A nanobody against a PqqD family chaperone from Allosaccharopolyspora coralli

A tyrosine lay at the centre of the site, on a strand that continued through a tryptophan and a glutamine. The target was a PqqD family peptide modification chaperone from Allosaccharopolyspora coralli, and the binder was a 124-residue nanobody. All structures and binding outcomes described here came from computation rather than measurement.

Target sequence: MKVNLCRHVTHSAFPDGSAVLLDGKAGRYWQLNETGNLMLKHLLSGQSATETARLMGSELPVSPAQLEHDLAILITQLESANLVRRKK

Starting nanobody: EVQLVESGGGLVRAGGSLRLSCAASLRSPSLRIVAMGWFRQDPGKEREFVAAIIWVDGKTSYPDSVKGRFTISKDNARNAVYLQMNNLKPEDTAVYYCAVGLVLPGIGEGFHYWGQGTQVTVSS

This is the structural model for those sequences.
């Protein structure tokens, strides 16, 4: 499962590792905490949810299974907000 | 948690310019701004996005309807944003609202606080 930002969406990173996604057409934005931003950055670089969960699980005290579940929730939330779209 | 004070609205002829101002008074020194923006609304219609600026990096966004005519800017020291509106058209007539989003824990949608609005009327 891979994703891209929707065309009108800007990603802005904060020094603490968090980020915001701004939809420049609708004028909505979403804040991401550090973990959510890291998940998104892996997905945007072309890594699958499974690959992302494995990589993050080697760095964090969270199981890859839990990370894969959290990734699926994040993608669904961002897709519902028209911030990301799934790749074919 | 925050008060927004808008100013600068008024009546102007088509082709004219106005500059809106909005200052955020944060209730607590621990509050941090993520973004500020401007929206507008005609009676009976949904609120329309006009401009936004991200506080940390100054990135700006505009819909096509105002791009090239309107410019948002910020003043970090005053926690303020400005909207320079040039080449105004009758269809720009609306109540203009300032909005601010603050840093929140977790993941979530922004623009949490809104001003009372300032009327902009553009006559033909």
């Amino acid at each position: 499962m891979k994703v891209n930002l929707c065309r009108h969406v800007t990603h802005s990173a904060f020094p603490d590792g968090s980020a915001v996604l701004l939809d420049g057409k609708a004028g909505r934005y979403w804040q991401l905490n550090e973990t959510g931003n890291l998940m998104l950055k892996h997905l945007l670089s072309g890594q699958s949810a499974t690959e992302t969960a494995r990589l993050m699980g080697s760095e964090l005290p969270v199981s890859p299974a839990q990370l894969e579940h959290d990734l699926a929730i994040l993608i669904t939330q961002l897709e519902s907000a028209n911030l990301v779209r799934r790749k074919k | 948690e925050v008060q927004l004070v808008e100013s600068g609205g008024g009546l102007v002829r088509a082709g004219g310019s106005l500059r809106l101002s909005c200052a955020a008074s944060l209730r607590s020194p621990s509050l941090r701004i993520v973004a500020m923006g401007w929206f507008r609304q005609d009676p009976g219609k949904e609120r329309e996005f006009v401009a936004a600026i991200i506080w940390v990096d100054g990135k700006t966004s505009y819909p096509d309807s105002v791009k090239g005519r309107f410019t948002i800017s910020k003043d970090n020291a005053r926690n303020a944003v400005y909207l320079q509106m040039n080449n105004l058209k009758p269809e720009d007539t609306a109540v203009y609202y300032c909005a601010v989003g603050l840093v929140l824990p977790g993941i979530g949608e922004g623009f949490h606080y809104w001003g009372q609005g300032t009327q902009v009327t553009v006559s033909s």

Residues are numbered sequentially along each chain, without an antibody numbering scheme. Initially, the nanobody's CDR3 made backbone hydrogen bonds with target Y29 and Q31, while CDR1 and CDR2 covered target F14, V20 and L22. Every substitution was made in the nanobody, and each mutant was compared with its parent, the best design up to that point.

G106I/G110S replaced two CDR3 glycines, the first grazing target Q31, L32 and N33, the second bonded backbone to backbone with target Y29. The result was a large predicted loss. No reliable pose emerged, so neither substitution could be singled out.

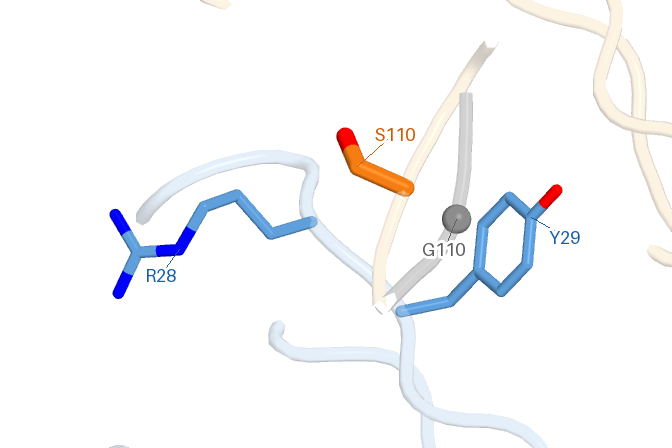
G110S beside target R28 and Y29, with the old side chain gray, the new one orange and target residues blue. Throughout, dashed lines are the polar contacts of just the one model drawn; the description keeps to bonds found in a majority of the models.

A35L/I107F changed a CDR1 alanine resting on target Y29 and a CDR3 isoleucine lying against target W30 and L32. The modelled interface improved, and this mutant became the parent. L35 reached target L22 as well as Y29, F107 leaned on L32, and nanobody H112 gained a hydrogen bond to Y29. The larger side chains probably filled hydrophobic space better, though their contributions were not separated.

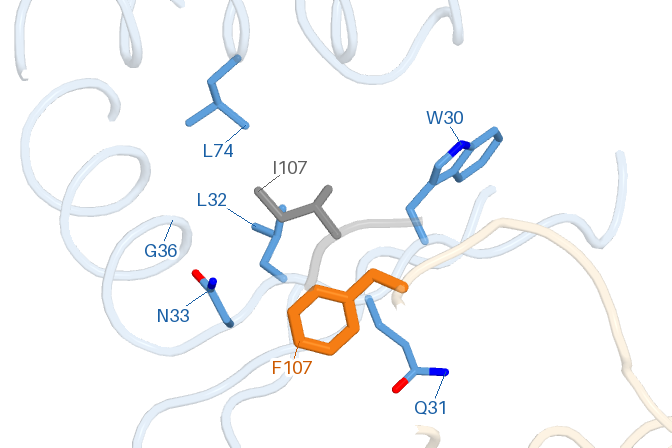
I107F among target W30, L32 and L74.

D57W removed a CDR2 aspartate that hydrogen-bonded to target S12. This mutant was expected to be a much weaker binder. The tryptophan bonded to the backbone of target A13 and covered F14 and P15, but nanobody V34 lost target V20 and L35 lost L22. Accommodating the large ring apparently disturbed the central packing.

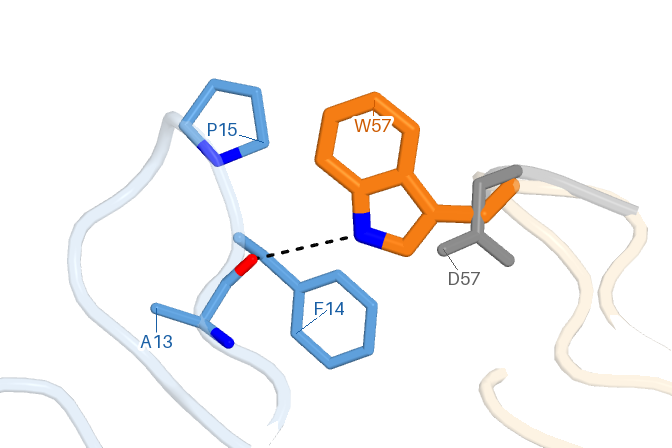
D57W near target A13, F14 and P15, with the old binder laid onto the new pose.

G110L put a branched side chain on the glycine whose backbone bonded to target Y29. The predicted effect was strongly negative. Leucine lay against target Y29 and Q31, but the backbone bonds at this position disappeared, as did that from nanobody L102 to Q31. Its bulk probably pushed the paired backbones apart.

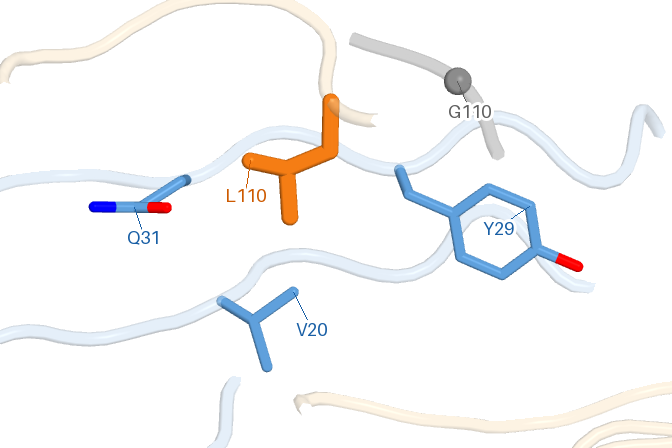
G110L near target V20, Y29 and Q31, with the old binder laid onto the new pose.

D57A/L104F altered the aspartate bonded to target S12 and a CDR3 leucine that only brushed target Q31. A predicted loss followed. F104 rested on Q31 and bonded to it through its backbone, but A57 could not keep the bond to S12, and nanobody I54 left target L22. The weakened CDR2 contacts may have outweighed the added ring.

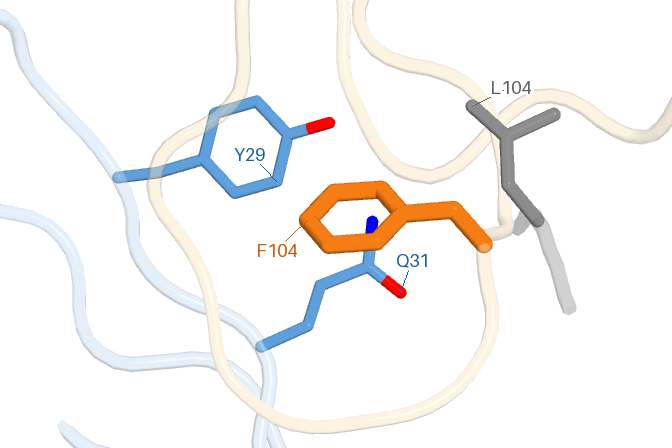
L104F beside target Y29 and Q31.

K59R/L102I involved a CDR2 lysine that lay on target T10 and bonded to the H11 backbone, and a CDR3 leucine whose backbone bonded to target Q31. The modelled interface deteriorated. Both hydrogen bonds survived, but R59 no longer rested on T10. That lost packing, or the branching of isoleucine close to the backbone, could have been responsible.

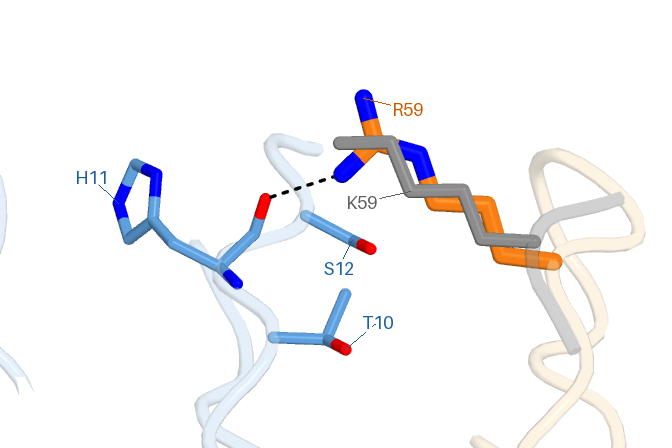
K59R beside target T10, H11 and S12.

V34T/G101N changed a CDR1 valine nestled among target F14, V20 and Y29, and a CDR3 glycine at the edge of Y29. The predicted loss was large, and the complex had no dependable pose. A hydroxyl might have suited the hydrophobic patch poorly, or asparagine might have lacked room.

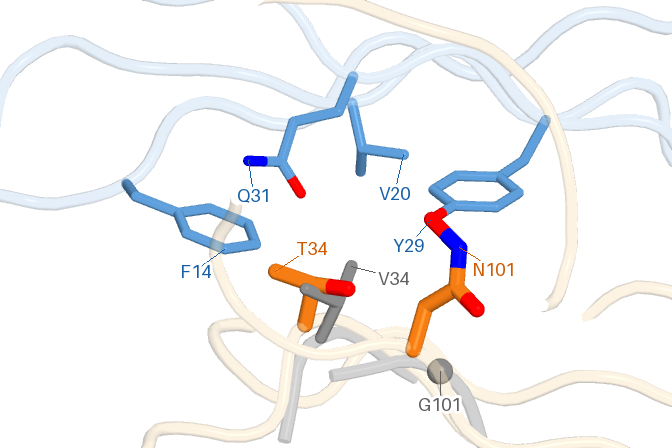
V34T and G101N with target F14, V20, Y29 and Q31.

G108Y/E109Y replaced a CDR3 glycine skimming target Y29, W30 and Q31, and a glutamate that both touched and hydrogen-bonded to W30. The mutant was expected to be a weaker binder. Y108 paired with the Q31 backbone, but Y109 kept only the packing on W30, and nanobody G110 and H112 each lost a bond to Y29. Two rings seemed a poor exchange for these polar contacts.

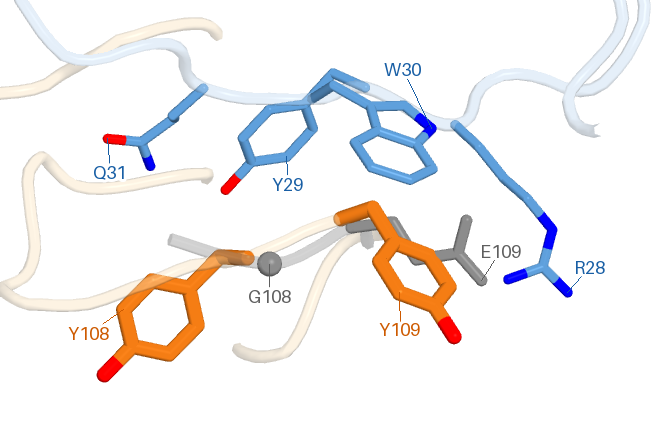
G108Y and E109Y along target R28, Y29, W30 and Q31.

K59Q/F107H exchanged the lysine at target T10 and H11 and the phenylalanine on target L32. Here the predicted effect was negative. Q59 bonded to target S12 instead of its former partners, H107 touched W30 and L32, and nanobody H112 lost its bond to Y29. Glutamine may have been too short, or histidine too polar for its surroundings.

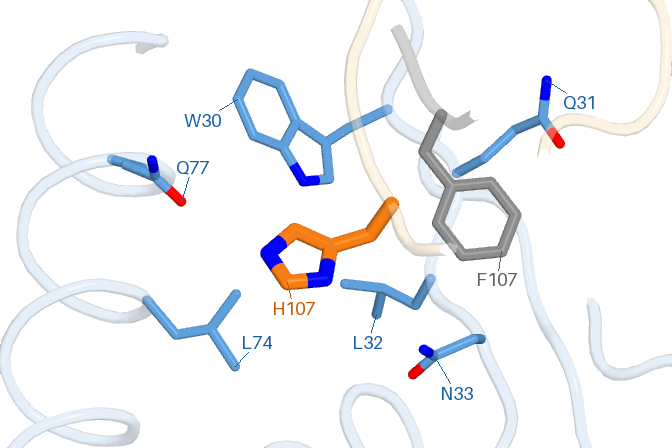
F107H among target W30, L32, L74 and Q77.

V56I/D57L changed a CDR2 valine lying on target F14 and the aspartate bonded to target S12. The pair brought a predicted loss. L57 settled on F14, which I56 now hardly reached, and nanobody V34 and L35 lost target V20 and L22. As with tryptophan and alanine at position 57, the S12 bond was gone, suggesting that it helped position CDR2.

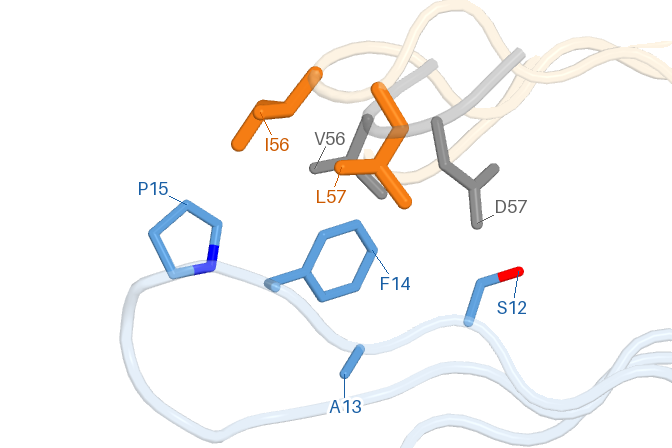
V56I and D57L near target S12, A13, F14 and P15.

L104R placed a positive charge on the CDR3 position that brushed target Q31. The outcome was a predicted gain, and the substitution was carried forward. R104 bonded to Q31 through its backbone, while nanobody H112 lost its bond to Y29. Since the new bond did not use the arginine side chain, the contacts did not readily explain the gain.

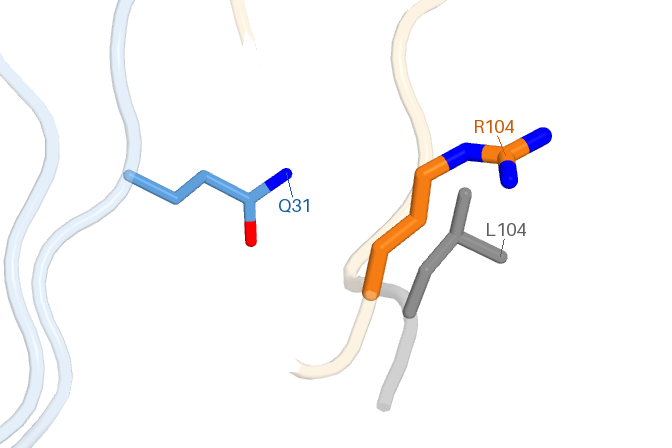
L104R beside target Q31.

G101I enlarged the glycine at the edge of target Y29. The modelled interface deteriorated sharply. Isoleucine pressed on Y29, but nanobody L35, F39 and I54 lost target L22, G27 and T10, respectively. Together with the earlier mutant containing asparagine, this suggested that a side chain here acted as a wedge.

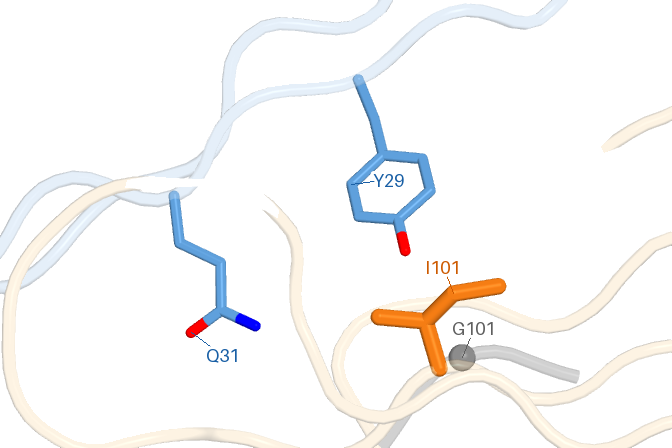
G101I beside target Y29 and Q31.

G106Y/G110W put aromatic rings on the glycine grazing target Q31 and the glycine paired with target Y29. A much weaker binder was predicted. Y106 made little contact, while W110 lay on target R28 and kept one backbone bond to Y29 but lost the backbone-to-backbone pairing. Crowding at position 110 was plausible, although Y106 could also have contributed.

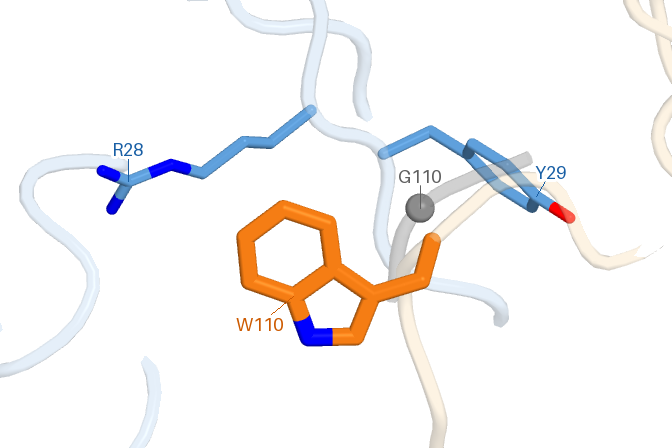
G110W beside target R28 and Y29.

G110S, this time alone, added a small side chain to the glycine bonded to target Y29. Predicted binding was essentially unchanged, and the parent was kept. Serine made only glancing contact with target R28 and Y29, without the backbone bonds, so these were apparently dispensable when the residue stayed small. This cast suspicion on G106I in the first mutant, although the parent had differed.

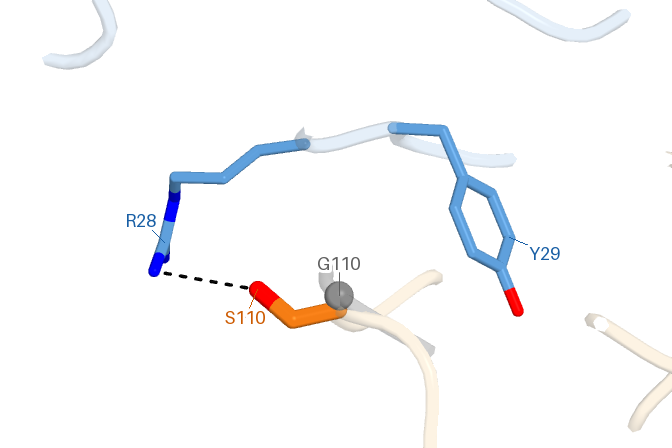
G110S beside target R28 and Y29.

G108N replaced a glycine that in this parent paired with the backbone of target Q31. The predicted effect was neutral, and the substitution was not retained. Asparagine also hydrogen-bonded to Q31, so one polar contact probably stood in for another.

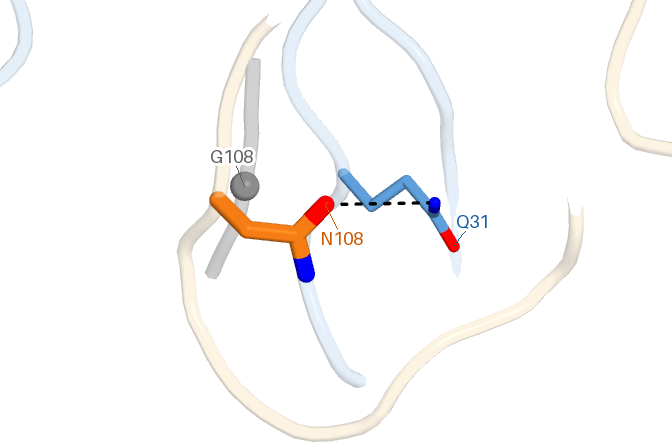
G108N beside target Q31.

V103R/H112Y changed two CDR3 residues, a valine that scarcely reached target Q31 and a histidine with no persistent target contact. This mutant was expected to be a stronger binder and became the parent. R103 lay on target F14, formed a salt bridge with D16 and hydrogen-bonded to S18. Y112 covered target G27 and Y29 and bonded to the G27 backbone, while nanobody E109 regained a salt bridge with target R28 present in the starting design. Both substitutions seemed to put little-used positions to work, but neither was tested alone.

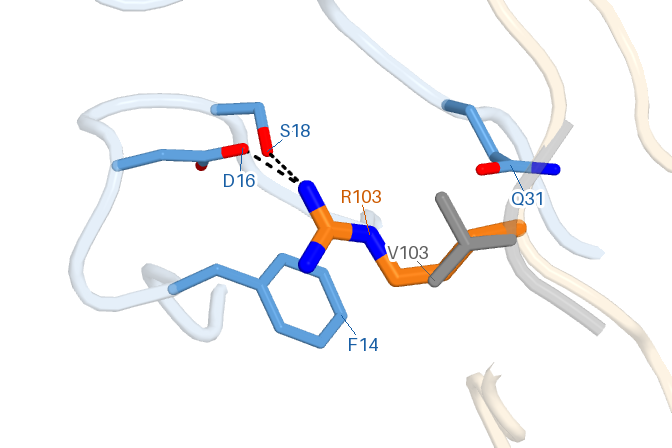
V103R with target F14, D16, S18 and Q31.

G110I introduced isoleucine at the glycine paired with target Y29. There was a large predicted loss. I110 kept the pairing and touched target Y29 and Q31, yet nanobody L102 and F111 lost their backbone bonds to Q31 and Y29, and F107 left target L74. As with leucine, bulk here appeared to displace the surrounding loop.

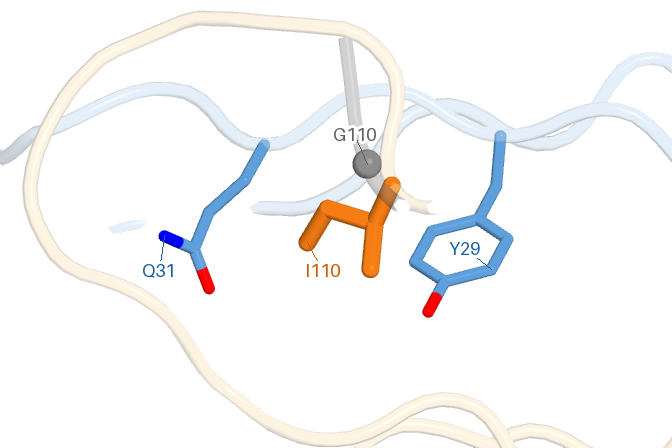
G110I beside target Y29 and Q31.

The best design overall carried A35L/V103R/L104R/I107F/H112Y. It had a confidently modelled interface and was expected to be a much stronger binder than the starting nanobody.

Final nanobody: EVQLVESGGGLVRAGGSLRLSCAASLRSPSLRIVLMGWFRQDPGKEREFVAAIIWVDGKTSYPDSVKGRFTISKDNARNAVYLQMNNLKPEDTAVYYCAVGLRRPGFGEGFYYWGQGTQVTVSS

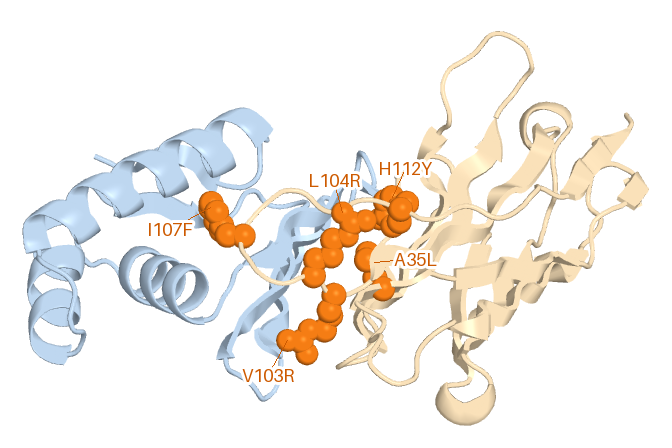
The final complex, with the target pale blue, the binder pale orange and side chains that differ from the start as orange spheres.

For this target, the predictions favored a CDR3 running close along Y29 to Q31, held by backbone bonds from nanobody positions 102, 104, 108, 110 and 111. Hydrophobic nanobody residues V34, L35, I54 and V56 covered the patch formed by target F14, V20, L22 and Y29, while F107 met target W30, L32, L74 and Q77. Around these, the favored polar partners were nanobody D57 for target S12, K59 for T10 and H11, R103 for D16 and S18, and E109 for R28. Tyrosine at 112 complemented target G27 and Y29, and arginine was preferred to leucine at 104.

The predictions also favored keeping glycine at nanobody position 101 and glycine or serine at 110, with asparagine tolerated at 108. They argued against bulk at 101 and 110, against hydrophobic replacements for D57 and, less certainly because they were only changed in pairs, against altering V34, K59, G106 or E109. New contacts generally did not help when they came at the expense of the existing fit.